# Shaping a minibinder against a putative metal-dependent hydrolase

The target is a putative metal-dependent hydrolase from a Trueperaceae bacterium.

Target sequence: MPETYPIGRLTLPASLDLGAVMTAIDRIEALPSVLTAALDGCADLDHPIREGAWTIRQLTHHVADSHMNAFARTKLALTVDGPTVLTYDEVAWSRSADAALPVEPSLALLGGLHRRWVELLRSLGPAELERPWHVPDKPVTYQLWRLPLVYGWHGDHHVAQIERAREHFGI

Starting binder sequence: QPPSDSMDEFFYDLGREYYDEARALRDAGGDPEEVRQLLANARFFFQMAILHGSNPEIKRKARSYL

Predicted structure:
């Protein structure tokens, strides 16, 4: 049975690490091509990645949904002083009517989104990377630099889940 | 029950791991700065679980660490 964390767990530095940020940006840049390649020739996109898990189709649309939100948060943190970002219900989002679409619209969205996101992130110096953002319900401040680290890993994590499932189930 | 690939549960589990590591280091007499760093990462992941939250129980548990 495929592992839950096929590339291990996300590790964060305690403070801004520019090298780690640059590596994360490279992962974000590569993700649309790597995801497209991981899906190429798949015999059954509606196969779950594990028993009781999301299907490969649902997971692909989830990556697009998640990274669209992360891009918006990145721009808010740069353009608003200490913005409170919105939460979203990712399970509810995975069940809406558009979740049944072919993967190509989400792959196209990721291509354009990640091109702009990478350009934006690569333009940032330490001052911008330290800019705060908040979640609702708590005034806990987190730095912008945490976002590329999470989402560089997040894309690779879900690609690895797809690859492991395809290998395990022969699809 | 959404599988463990649900992002709220995934982030909550990461927060728990950092939290447990911080406690173990503190109980072993480890460096207080390293303990603070592990706790900061734990709190960040608990907040990420809330931010991606679809499960009220995961949100409640994550909040209990903040």
């Amino acid at each position: 049975m495929p592992e839950t964390y096929p590339i291990g767990r996300l590790t964060l530095p305690a403070s801004l690490d520019l090298g780690a940020v640059m590596t994360a940006i490279d992962r974000i840049e590569a993700l649309p091509s790597v995801l497209t390649a991981a899906l190429d020739g798949c015999a059954d996109l509606d196969h779950p990645i594990r028993e009781g898990a999301w299907t490969i189709r649902q997971l692909t649309h989830h990556v697009a949904d998640s990274h669209m939100n992360a891009f918006a948060r990145t721009k808010l943190a740069l353009t608003v002083d200490g913005p409170t970002v919105l939460t979203y219900d990712e399970v509810a989002w995975s069940r809406s009517a558009d979740a049944a679409l072919p993967v190509e619209p989400s792959l196209a969205l990721l291509g354009g989104l990640h091109r702009r996101w990478v350009e934006l992130l690569r333009s940032l110096g330490p001052a911008e990377l330290e800019r705060p953002w908040h979640v609702p319900d708590k005034p806990v401040t987190y730095q912008l630099w945490r976002l590329p680290l999470v989402y560089g890993w997040h894309g690779d994590h879900h690609v690895a889940q797809i690859e492991r499932a395809r290998e395990h189930f022969g699809i | 029950q959404p599988p463990s690939d649900s992002m709220d549960e995934f982030f909550y589990d990461l927060g728990r791991e950092y939290y447990d590591e911080a406690r173990a280091l503190r109980d072993a007499g480890g460096d207080p700065e390293e303990v603070r760093q592990l706790l900061a990462n734990a709190r960040f992941f608990f907040q990420m679980a809330i931010l991606h939250g679809s499960n009220p129980e995961i949100k409640r548990k994550a909040r209990s660490y903040l």

All structures and effects on binding described here are computer predictions, not measurements.

## The first helix and the end of the second

The first step changes the binder's Leu14 to Lys and Ile50 to Lys, and predicted affinity decreases. Leu14 rests against target Arg9, while Ile50 only grazes target Thr87. The variant cannot be placed reliably, though a lysine beside Arg9 could suffer charge repulsion. The starting design remains the baseline, the best design so far, on which each step builds.

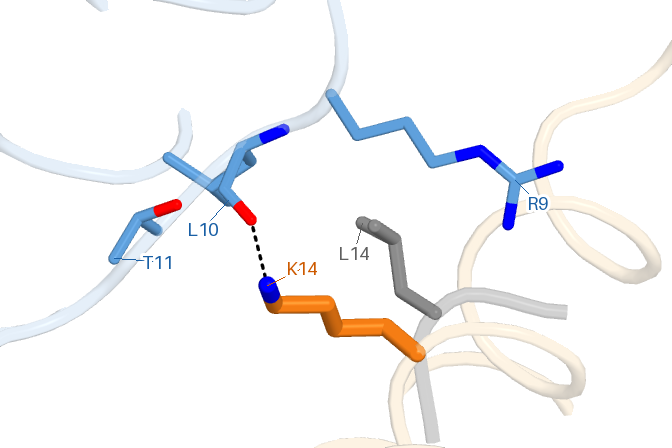
Leu14 to Lys beside target Arg9, Leu10 and Thr11, with the old side chain gray, the new one orange and target residues blue. The close-ups each come from a single predicted structure, whose polar contacts are dashed; the text follows the consensus of the predictions, so the two can differ.

With Leu51 to Thr and His52 to Tyr, the design scores below the baseline. Leu51 lies against a patch including target Val85, Trp133 and Val135, and His52 hydrogen-bonds to target Glu90 and Tyr151. The new arrangement is uncertain, but small, polar threonine probably covers that patch poorly.

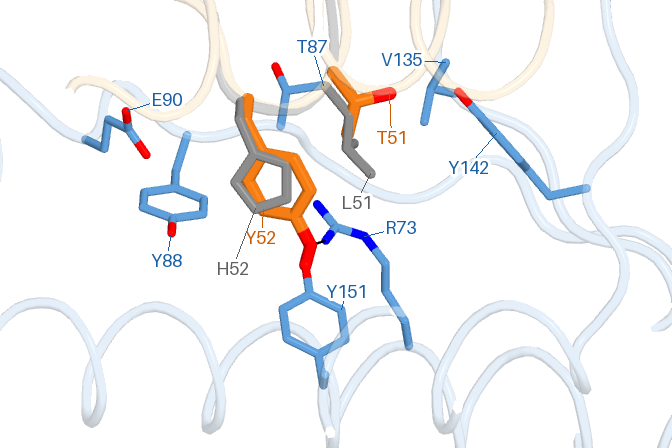
Leu51 to Thr and His52 to Tyr among target Tyr88, Glu90, Val135 and Tyr151.

Next come Phe45 to Leu and Gly53 to Pro, and predicted affinity increases greatly. Leu45 keeps contact with target Leu12 but gives up Leu10. Pro53 meets target Thr87, whereas glycine only skimmed Tyr88 and Asp89. Proline restricts the backbone and may steady the loop after the second helix, although neither replacement is tested alone. Both enter the baseline.

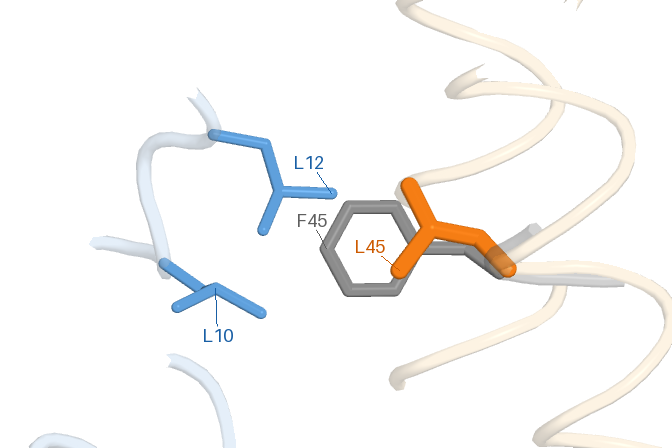
Phe45 to Leu beside target Leu10 and Leu12.

## Around target Glu90 and Arg50

Changing Met7 to Asn and Asn41 to Leu gives a design that outperforms the baseline in silico. Asn7 trades methionine's nonpolar contact with target Trp153 and His154 for new hydrogen bonds to Glu90 and His154. Leu41 loses hydrogen bonds to target Arg146 and the Pro13 backbone but stays against Leu12, a natural partner for a nonpolar side chain. Either could account for the gain, and both are kept.

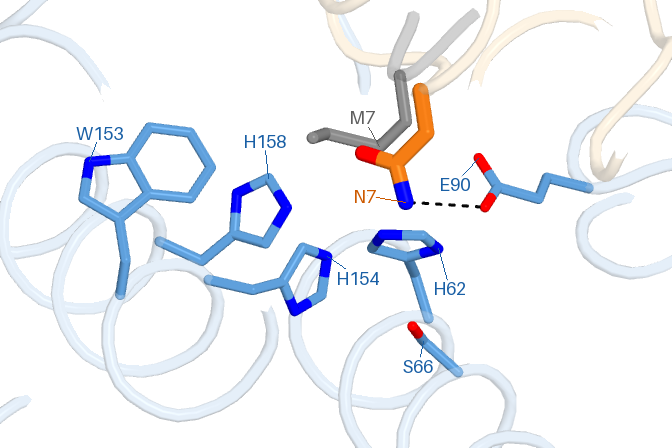
Met7 to Asn near target Glu90, Trp153 and His154.

Returning Asn7 to Met while changing Glu21 to Arg sharply decreases predicted affinity. Met7 lies against target Glu90 and His154 without asparagine's extra hydrogen bonds. Glu21 had a salt bridge to target Arg9, whereas Arg21 finds no lasting partner, so the charge reversal is a likely cause.

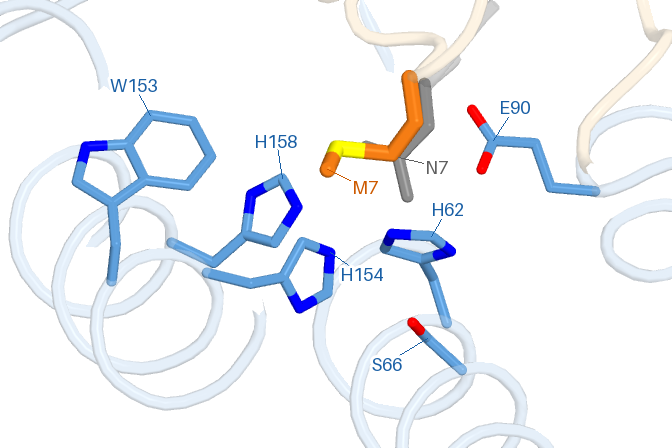
Asn7 to Met near target Glu90, Trp153 and His154.

The pairing of Asp5 to Val and Leu66 to Glu underperforms in silico. Val5 touches target Ala53 but forfeits aspartate's salt bridge to Arg50 and hydrogen bond to Gln161. Glu66 gains a salt bridge with target Lys138, which leucine only brushed, yet this apparently cannot offset the losses near the binder's N-terminus.

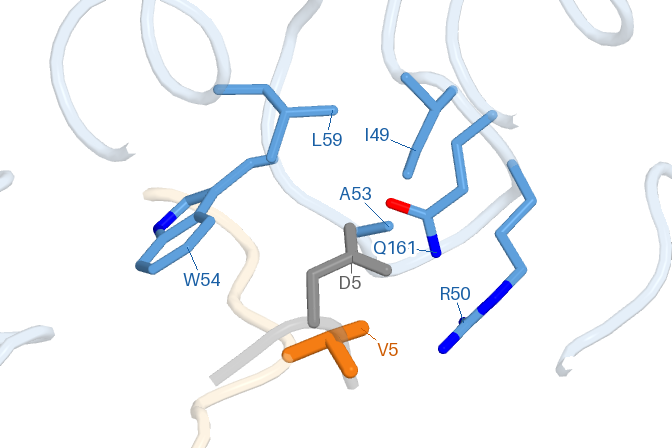
Asp5 to Val among target Arg50, Ala53 and Gln161.

## The helix faces toward target Arg9 and Val135

When Leu14 to Met accompanies Glu17 to Lys, the design scores far below the baseline. Leu14 sits against target Tyr5, Arg9 and Leu10, while Glu17 hydrogen-bonds to that tyrosine and pairs with the arginine. No dependable structure emerges, but lysine plausibly turns attraction to Arg9 into repulsion.

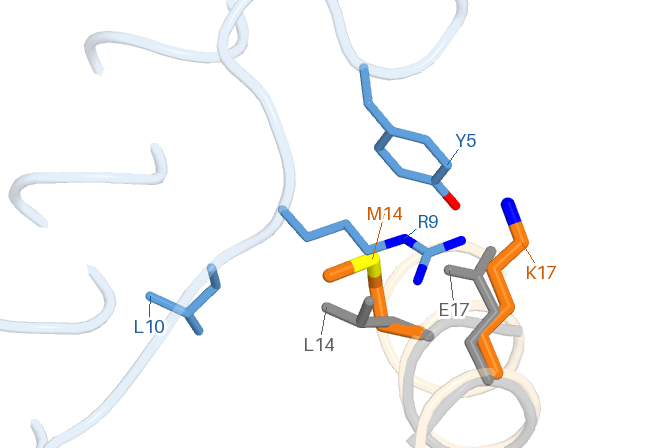
Leu14 to Met and Glu17 to Lys beside target Tyr5, Arg9 and Leu10.

The next step takes Phe11 to Leu and Glu21 to Ser, and predicted affinity decreases steeply. Phe11 has only glancing contact with target Leu10 and Val150. The variant's placement is unresolved, but short, neutral serine cannot reproduce the salt bridge from Glu21 to target Arg9.

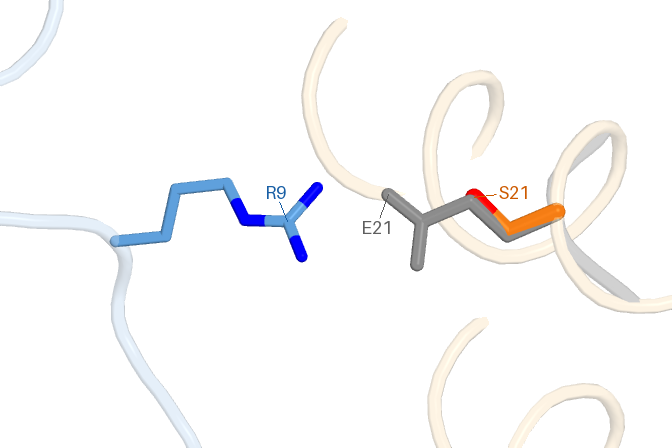
Glu21 to Ser near target Arg9, overlaid on the baseline pose.

Combining Leu51 to Thr with His52 to Phe underperforms badly in silico. Thr51 retains target Val135 but loses Val85, Trp133, Pro136 and the backbone hydrogen bond with Tyr88. Phe52 still meets target Tyr88 and Glu90, but lacks the ring nitrogens needed for histidine's hydrogen bond to Arg73. Both losses may matter.

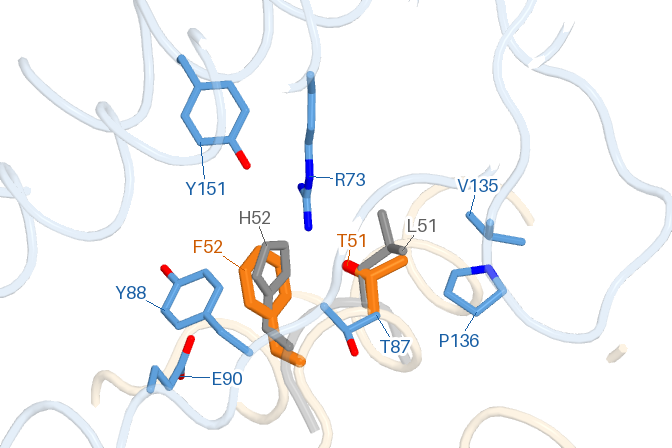
Leu51 to Thr and His52 to Phe among target Arg73, Tyr88, Glu90 and Val135.

With Phe11 to Tyr and Glu21 to Gln, predicted affinity decreases greatly. Glutamine has about the reach of glutamate but no charge to offer target Arg9, and tyrosine adds a hydroxyl near nonpolar target Leu10 and Val150. Without a trustworthy pose, both explanations remain tentative.

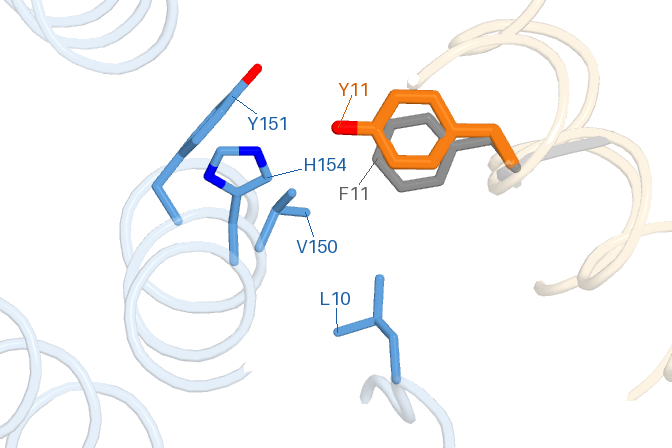
Phe11 to Tyr near target Leu10 and Val150, overlaid on the baseline pose.

A design carrying Glu21 to Tyr and Gln47 to Leu scores far below the baseline. It again removes a charged partner of target Arg9, and it alters the side chain lying against target Val135 and Tyr142. The new contacts cannot be established, so the share of each replacement is unknown.

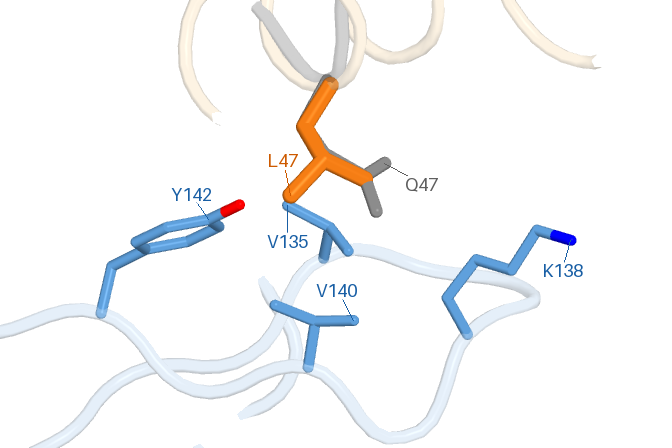
Gln47 to Leu near target Val135 and Tyr142, overlaid on the baseline pose.

## The start of the first helix

Changing Asn7 to Tyr and Phe11 to Asp sharply decreases predicted affinity. Asn7 hydrogen-bonds to target Glu90 and His154, where a bulky ring may not fit. Asp11 would bring charge toward the nonpolar target Leu10 and Val150. These are inferences from the baseline, since the variant has no well-defined placement.

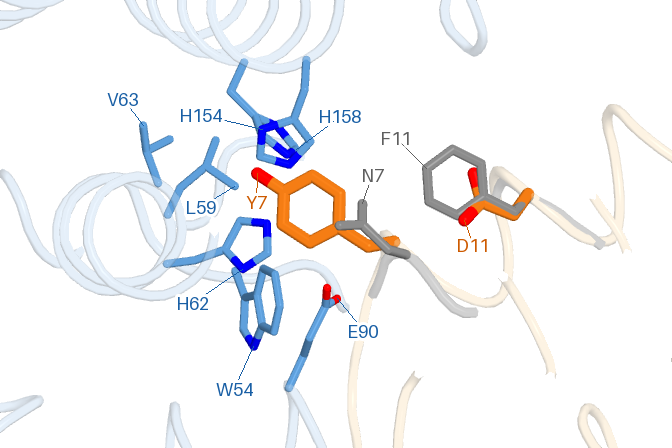
Asn7 to Tyr and Phe11 to Asp near target Glu90 and His154, overlaid on the baseline pose.

Changing Asn7 to Met and Phe10 to Tyr increases predicted affinity. Met7 keeps the backbone hydrogen bond to target Glu90 and exchanges asparagine's other hydrogen bonds for contact with Trp153 and His154. Tyr10 touches target Tyr5, Trp153 and His157 just as phenylalanine did, so the contacts do not reveal its contribution. Both are carried forward, and the result suggests that Arg21 caused the earlier drop involving Met7.

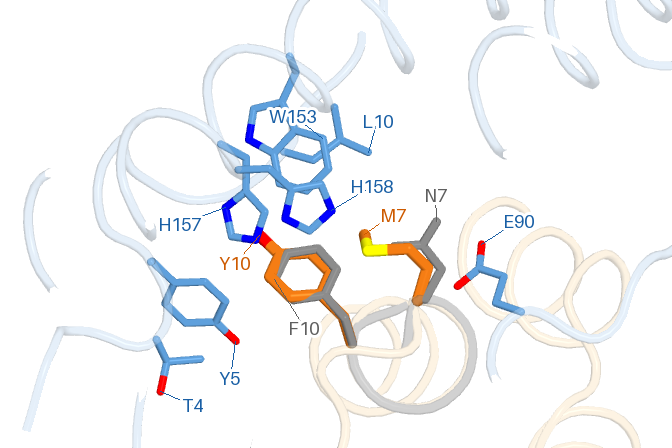
Asn7 to Met and Phe10 to Tyr among target Tyr5, Glu90, Trp153 and His157.

Together, Ser6 to Ile and Leu14 to Trp underperform by a wide margin in silico. Ser6 only skims target Trp54, Glu90 and Val91, whereas Leu14 nestles against target Tyr5, Arg9 and Leu10. Tryptophan may be too large there, though the modelled complex is too uncertain to tell.

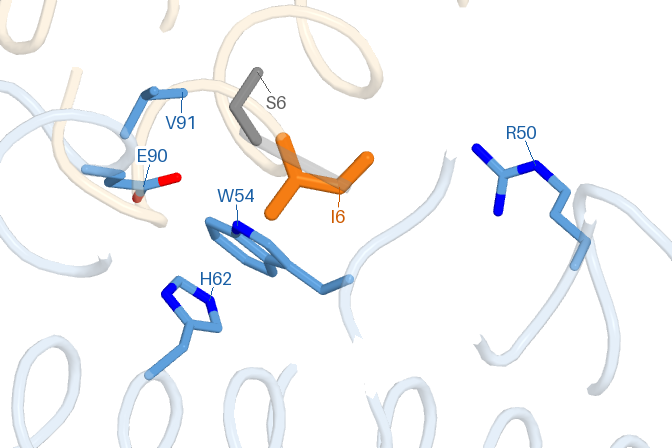
Ser6 to Ile near target Trp54, Glu90 and Val91, overlaid on the baseline pose.

## The binder's loops and second helix

After Asp5 to Trp and Ser54 to Trp, the binder scores far below the baseline. Trp5 touches target Thr4 and Arg50 but cannot form aspartate's salt bridge. The binder's new Trp54 stays against target Val91 while losing serine's hydrogen bonds to Asp89 and the backbone of Glu90 and Val91. The backbone bond from binder Leu51 to target Tyr88 also disappears. Bulk seems a poor substitute for these polar links.

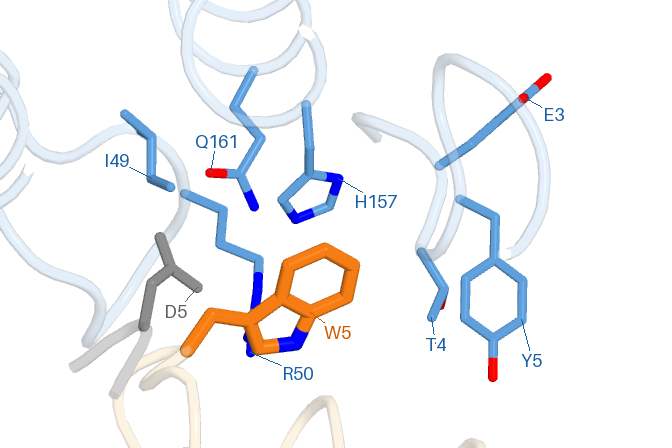
Asp5 to Trp among target Thr4, Ile49 and Arg50.

The following step makes Leu14 to Asp and His52 to Trp, and predicted affinity decreases greatly. Aspartate might attract target Arg9, but it removes the nonpolar surface facing Tyr5 and Leu10. Tryptophan is unlikely to match histidine's hydrogen bonds to target Arg73 and Tyr151. No reliable structure is available to check either idea.

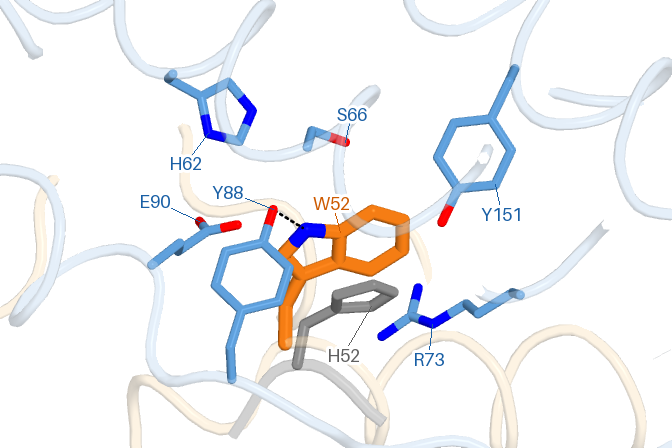
His52 to Trp among target Arg73, Tyr88, Glu90 and Tyr151.

With Pro2 to Ile and Leu41 to His, the design strongly underperforms in silico. Ile2 reaches target Val91, whereas proline hardly met Gly52, and His41 touches target Leu12 as leucine did. These contacts do not explain so large a loss.

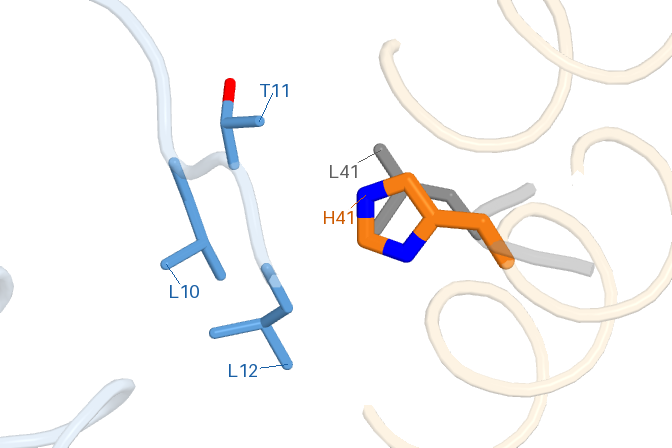
Leu41 to His beside target Leu10, Thr11 and Leu12.

Pairing Leu51 to Met with Ser54 to Asn steeply decreases predicted affinity. Met51 keeps target Thr87 and Val135 and gains Trp133, but loses Arg73, Val85 and the backbone bond with Tyr88. Asn54 still touches target Val91 without serine's hydrogen bonds. Both replacements are chemically mild, which suggests that exact shape matters here.

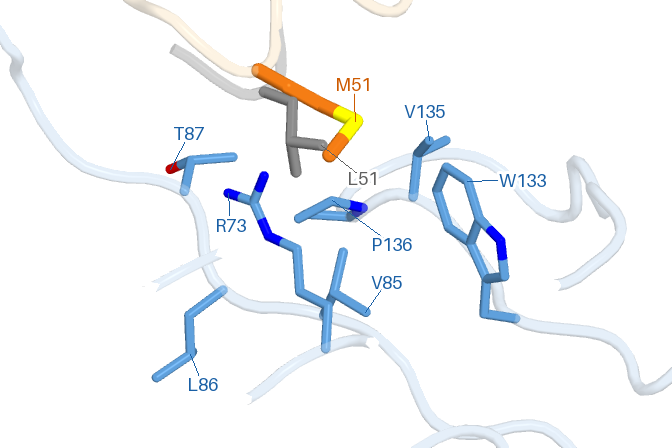
Leu51 to Met among target Arg73, Val85, Trp133 and Val135.

A variant with Phe44 to Leu and Gln47 to Glu scores far below the baseline. Phe44 spans target Leu12, Trp133, Tyr142, Arg146 and Val150, a site that leucine probably underfills. Glu47 would put a charge where glutamine meets target Val135 and Tyr142. How this variant sits is unclear.

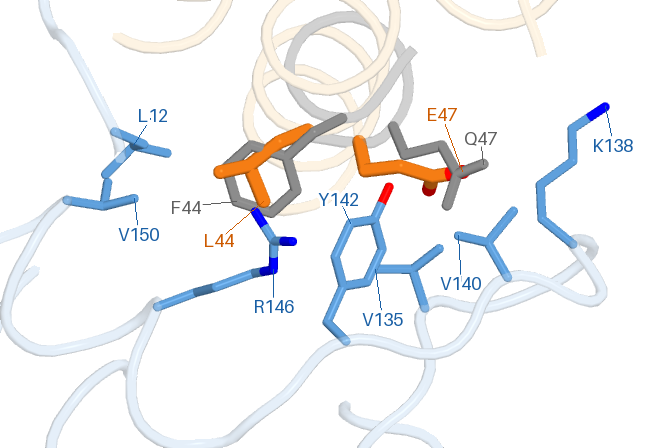
Phe44 to Leu and Gln47 to Glu among target Leu12, Val135, Tyr142 and Arg146.

## The whole interface

The best design overall scores far above the start and has a confidently predicted interface. It carries Phe10 to Tyr, Asn41 to Leu, Phe45 to Leu and Gly53 to Pro, with position 7 back at methionine.

Final binder sequence: QPPSDSMDEYFYDLGREYYDEARALRDAGGDPEEVRQLLALARFLFQMAILHPSNPEIKRKARSYL

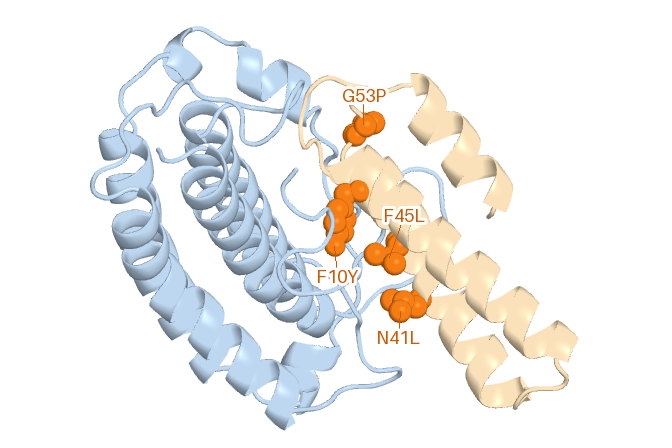
The final complex, with the target pale blue, the binder pale orange and side chains that differ from the start as orange spheres.

The predictions favor acidic binder residues facing the target's arginines: Asp5 for Arg50, and Glu17 and Glu21 for Arg9. Between them, they favor binder Met7 or Asn7 beside target Glu90 and His154, an aromatic ring at position 10 against target Tyr5 and Trp153, and Leu14 against target Leu10.

Along the second helix, the favored design sets Leu41 against target Leu12, Phe44 in the broad site around target Trp133 and Tyr142, and Gln47 and Leu51 against target Val135. The following loop offers His52 for hydrogen bonds to target Arg73 and Tyr151, a rigid Pro53, and a small, polar Ser54 for target Asp89 and the adjoining backbone.

Because the replacements come in pairs, each individual preference is an inference. Taken together, the predictions argue against neutralizing or reversing the acidic residues, adding charge or bulk at position 14, shrinking Phe44, and reshaping Leu51, His52 or Ser54, even with chemically similar side chains.